User: The target is Calpain-B, from Arthropoda.

Target sequence: MKEYDEEIGLTQPDEEVQVQETEEEKSKDQEVKDFFASIAGEDLEVDCYELQEILDFALKKEFTFDGFSLDVCRSMVAMMDVDRSGKLGLEEFKHLWTDIRTWKNVFKQYDIDHSGSLNTIELRAALHSAGYRLNFHVLRALVLRYGKKGKINFDDFIMCAVKLKTMIETFQERDPRKTLMATFTLDEWVEKTMYS

Starting binder: GELTPKALARLLRENTGKHYSRRQLREIFILAFQLFDAQDELEAVRQGRAGGMSAAQRRARMRELEAEISDLERQIRERLAQ

All structures and binding effects discussed here are computed, not measured. What does F33V+D40E do to the starting binder?

Expert: The predicted effect is neutral, so the starting design remains the reference, the best so far. Binder F33 lies against target F36, L90, F93, K94 and W97, whereas valine reaches only F36 and W97. D40E loses a salt bridge to target K28. New hydrogen bonds from binder R22 and R26 to the target backbone may offset these losses.

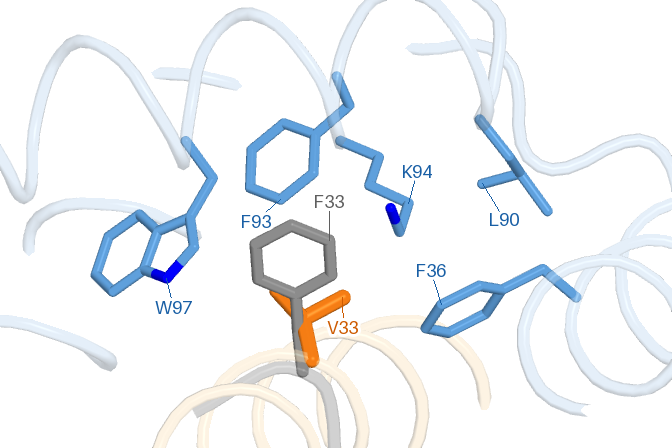
F33V beside target F36, L90, F93, K94 and W97, with the old side chain gray, the new one orange and target residues blue. In every panel, a dashed line is a polar contact in that particular model; the text goes by what most predictions agree on, which may be fewer bonds.

User: What about R26T+I28K?

Expert: This candidate underperforms in silico. In the binder's second helix, threonine keeps R26's contact with target I54 but loses its salt bridges to E50 and E53. Binder I28 only grazes target I39, and lysine finds no lasting partner. Either mutation could be responsible.

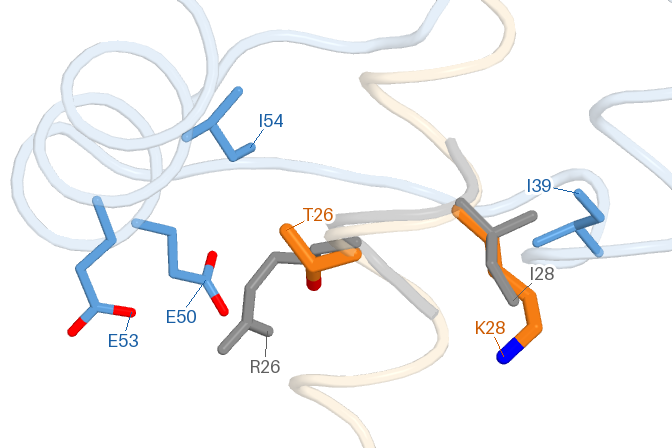
R26T+I28K with target I39, E50, E53 and I54.

User: How does L25R fare?

Expert: It is predicted to strengthen binding and becomes the reference. Arginine rests against target I39 as leucine does, and binder I28 now settles against I39 too. A positive charge may also suit this acidic target, although no new salt bridge appears.

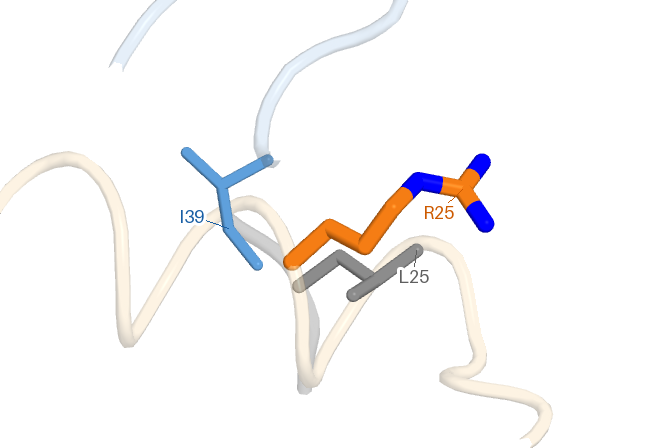
L25R with target I39.

User: And E27I on that reference?

Expert: The predicted effect is negative. Both side chains touch target F57, while binder F29 loses contact with target L44. Isoleucine branches close to the backbone and may sit less comfortably in this helix, but the contacts give no clear cause.

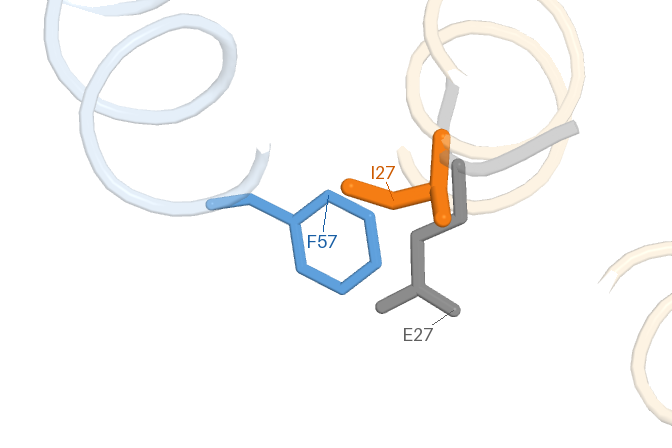
E27I with target F57.

User: What happens with I30W+Q34Y?

Expert: The candidate comes out about level in the prediction, and the reference stays. Binder I30 touches target I54, F57, A58, F93 and W97; tryptophan keeps I54 and F93 and turns toward L44 and V46. Tyrosine retains Q34's contact with target W97, takes over F57 and A58, and hydrogen-bonds to the backbone of I54. Binder R22 and R26 lose salt bridges to target E50 and E53, respectively, so gains and losses may cancel.

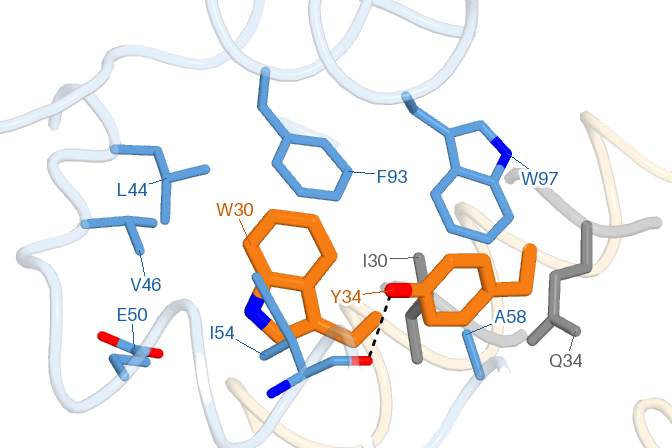
I30W+Q34Y with target L44, V46, E50, I54, A58, F93 and W97.

User: How about E27W?

Expert: It is predicted to weaken binding. Tryptophan extends the contact from target F57 to E53 and I54, and new hydrogen bonds to the target backbone form nearby. However, binder I30 loses target F57 and W97, suggesting that the large ring gains surface at its neighbor's expense.

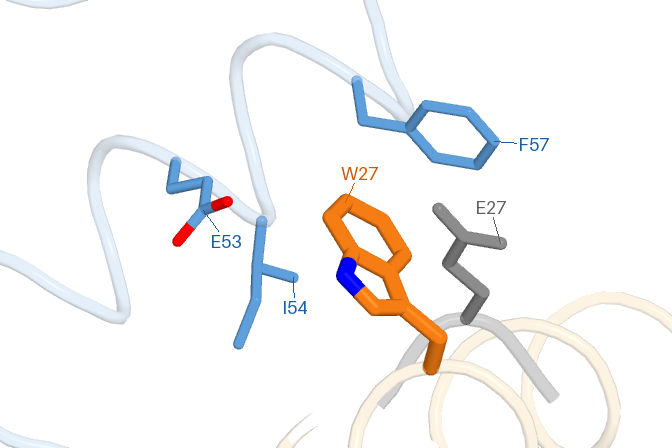
E27W with target E53, I54 and F57.

User: What does L8M+L31V give?

Expert: This pair comes out behind in the prediction. Binder position 8, in the first helix, still touches target F35, and position 31 still touches target F57. With the same partners before and after, the contacts do not explain the decline.

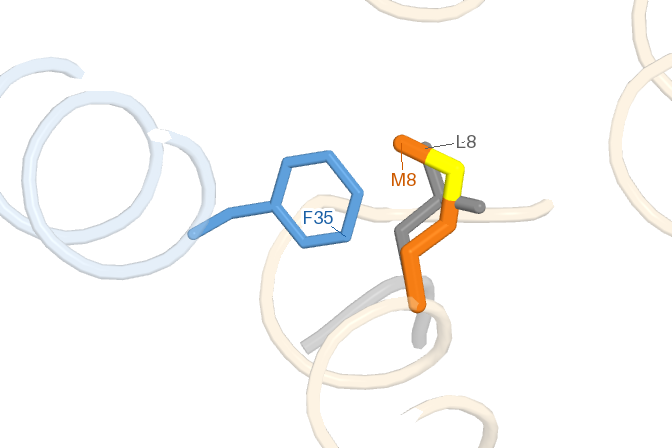
L8M with target F35.

User: And R26I+I30L?

Expert: The predicted effect is strongly negative. R26I trades salt bridges to target E50 and E53 for nonpolar contact with L44 and V46. I30L gives up target I54, while binder F29 loses target L44 and binder F33 loses target F93. Lost charge pairing and disturbed packing may both contribute.

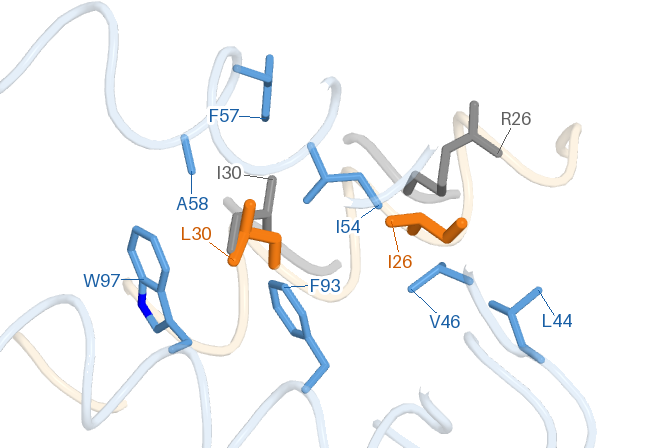
R26I+I30L with target L44, V46, I54, F57, A58, F93 and W97.

User: How does R25K+F29I compare?

Expert: It outperforms the reference in silico, and both mutations carry forward. Lysine keeps arginine's contact with target I39. Binder F29 touches target F36, A40, L44, L90 and F93, while the smaller isoleucine sits against F36, I39 and A40. Binder Y20 also gains target I39, binder R26 gains target V46, and binder R22 hydrogen-bonds to the target backbone at E45. The helix may seat better, but neither mutation can be credited alone.

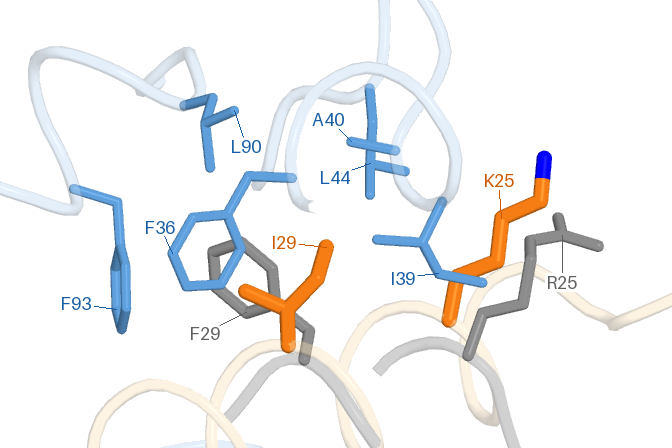
R25K+F29I with target F36, I39, A40, L44, L90 and F93.

User: What is the effect of L8R+A9F?

Expert: Binding is predicted to weaken. Arginine loses L8's contact with target F35 and finds no stable replacement. Binder A9 only brushes F35, whereas phenylalanine covers target E31 and V32. Binder P5 loses those same partners, so the new ring seems to replace existing packing rather than add to it.

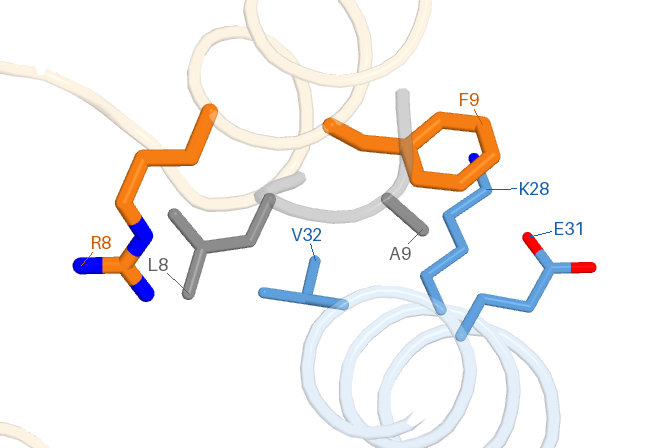
L8R+A9F with target K28, E31 and V32, the old binder overlaid on the new pose.

User: And L8Y by itself?

Expert: It falls behind in the prediction. Tyrosine still meets target F35, but binder Y20 loses target I39. This single mutation suggests that leucine fits here better than a larger, more polar ring.

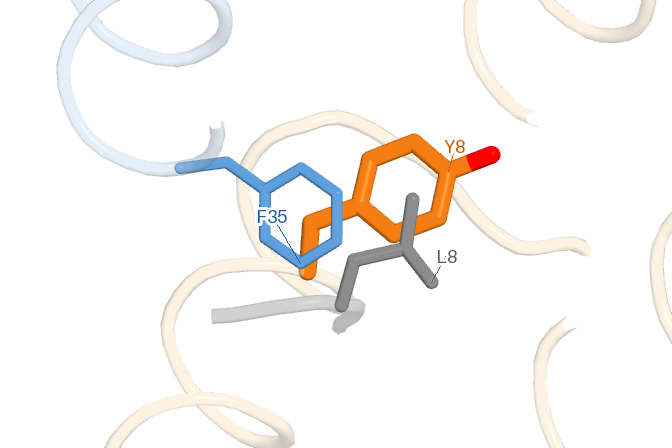
L8Y with target F35.

User: What about T16S+R26H?

Expert: The predicted effect is positive, making this candidate the reference. Binder position 16 lies in a loop and has no lasting target contact with either side chain. Histidine stays against target V46, E50 and I54, giving up arginine's contact with L44 and its salt bridges to E50 and E53. Binder I29 gains target F93, while binder K25 leaves target I39. Those salt bridges are therefore dispensable in this model. Histidine's compact fit is a plausible cause of the gain, though T16S may contribute.

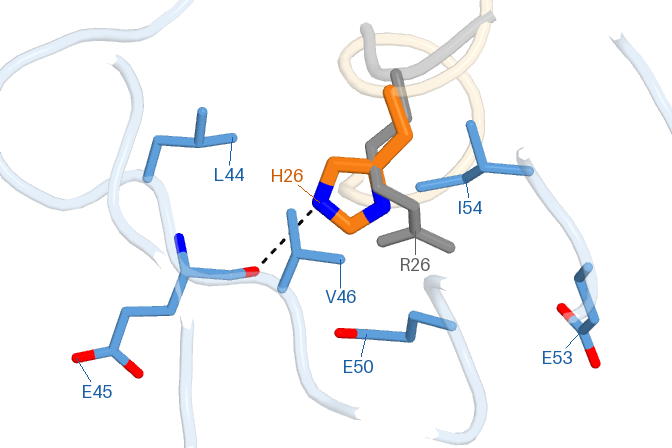
R26H with target L44, E45, V46, E50, E53 and I54.

User: How does F33I do?

Expert: Predicted binding is essentially unchanged, so the reference keeps F33. Isoleucine holds on to target F36, F93 and W97 and loses K94, with some reshuffling elsewhere. An aromatic ring appears optional here if the side chain stays hydrophobic.

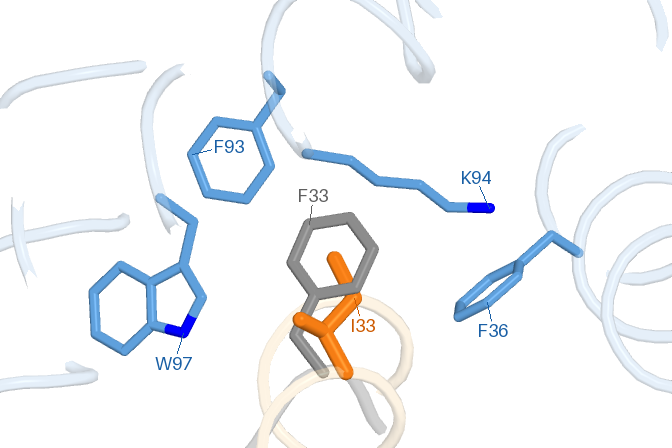
F33I with target F36, F93, K94 and W97.

User: What comes of L8R+E27D?

Expert: It underperforms by a wide margin in silico. This time arginine keeps L8's contact with target F35 and adds a salt bridge to E31, while aspartate still touches target F57. However, binder P5 loses target E31 and V32, and binder L12 loses target I39. The first helix may be unsettled despite the new salt bridge, though E27D's share is unknown.

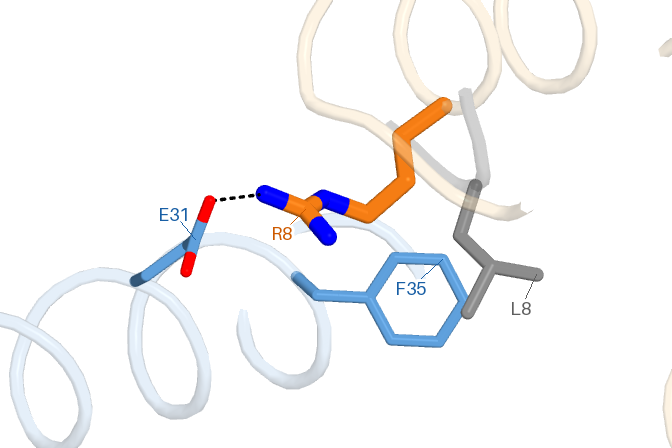
L8R with target E31 and F35.

User: And L8Y+F36M?

Expert: The predicted effect is negative. Tyrosine fails to hold L8's contact with target F35. Binder F36 touches target V32 and F36, but methionine keeps only the latter. The binder also shifts on the target, perhaps because both hydrophobic supports loosen together.

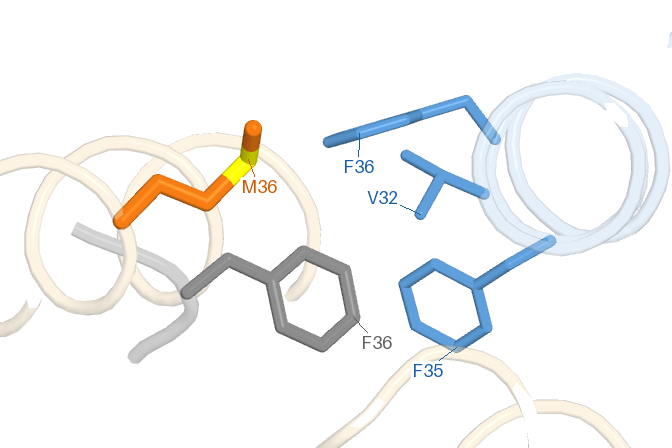
Binder F36M with target V32, F35 and F36.

User: Where does K6R+H26I land?

Expert: It comes out behind in the prediction. K6R adds a salt bridge to its existing contact with target E31. H26I keeps target I54 but exchanges V46 and E50 for L44. Binder I29 loses target L44 and F93, and binder I30 loses target W97, which may outweigh the added charge pair.

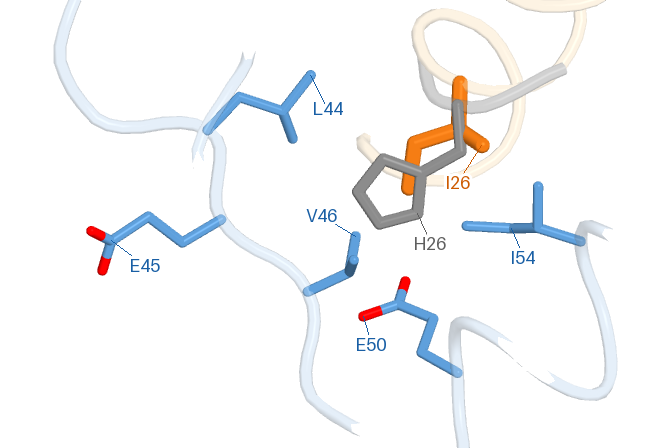
H26I with target L44, E45, V46, E50 and I54.

User: What does L8R+F33E do?

Expert: It is predicted to weaken binding greatly. In the reference, binder L8 meets target F35, and binder F33 sits among target F36, F93, K94 and W97. The candidate cannot be placed reliably, so its contacts are unknown. Burying glutamate among aromatic rings is probably costly, but L8R also appears in other underperforming candidates.

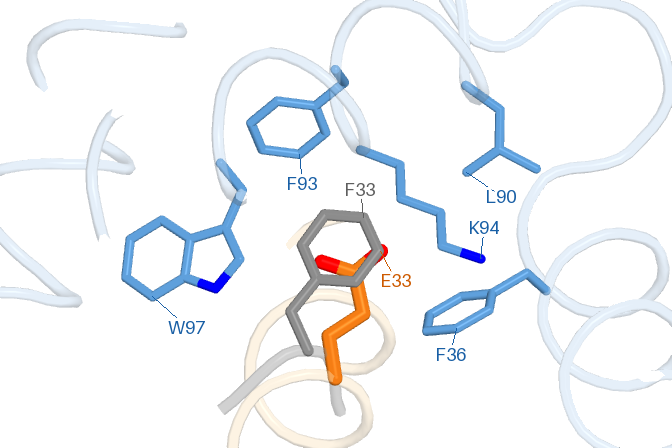
F33E with target F36, L90, F93, K94 and W97, the candidate overlaid on the earlier design's pose.

User: How about R22K+Q34M?

Expert: It roughly ties with the reference in silico and is not kept. Lysine preserves R22's salt bridge to target E50 and hydrogen bond to the backbone of E45. Methionine stays against target W97 and replaces Q34's hydrogen bond to the backbone of target A58 with packing on that residue. Both seem to do much the same job as before.

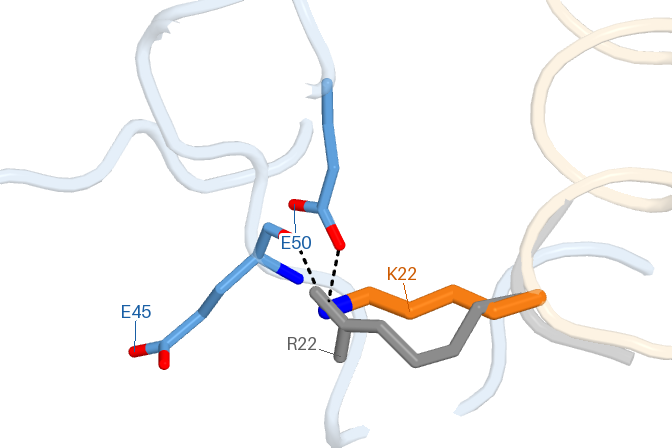
R22K with target E45 and E50.

User: Which design is best overall?

Expert: The best carries T16S+L25K+R26H+F29I relative to the start. It comes out far ahead of the starting binder in the prediction, with a confidently modelled interface.

Final binder: GELTPKALARLLRENSGKHYSRRQKHEIIILAFQLFDAQDELEAVRQGRAGGMSAAQRRARMRELEAEISDLERQIRERLAQ

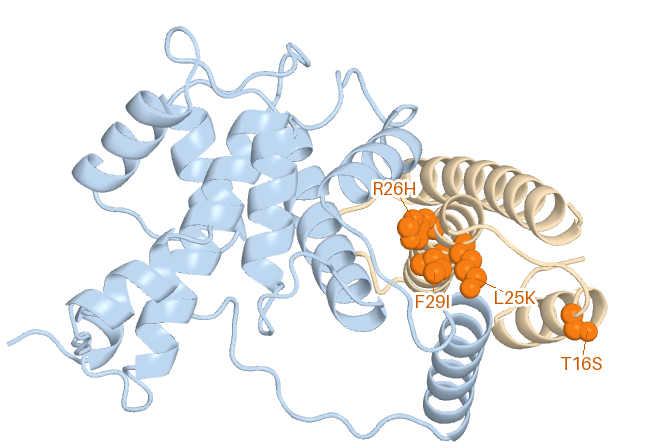
The whole final complex, with the target pale blue, the binder pale orange and side chains that differ from the start as orange spheres.

User: What does this target want from a binder?

Expert: The predictions favor a hydrophobic face on the binder's second helix, with I29, I30 and F33 against the surface formed by target F36, I39, I54, F57, F93 and W97, and binder F36 beside target V32. Bigger is not reliably better: the best design has isoleucine at 29, and isoleucine does about as well as phenylalanine at 33. On the first helix, they favor binder L8 against target F35, flanked by binder P5 and L12. Every candidate replacing L8 falls behind, although only L8Y is tested alone.

Around this core, they favor polar binder residues: arginine or lysine at 22 for target E50, a basic side chain at 25, glutamate at 27, and histidine at 26, touching both target E50 and its nonpolar neighbors. Binder R23 and D37 pair with target E53 and R101, though neither is varied.

The predictions argue against isoleucine or tryptophan at binder position 27 and, on the evidence of paired mutations only, against threonine or isoleucine at 26 and charge at 8 or 33. They also discourage adding a ring or salt bridge at the cost of neighboring hydrophobic packing.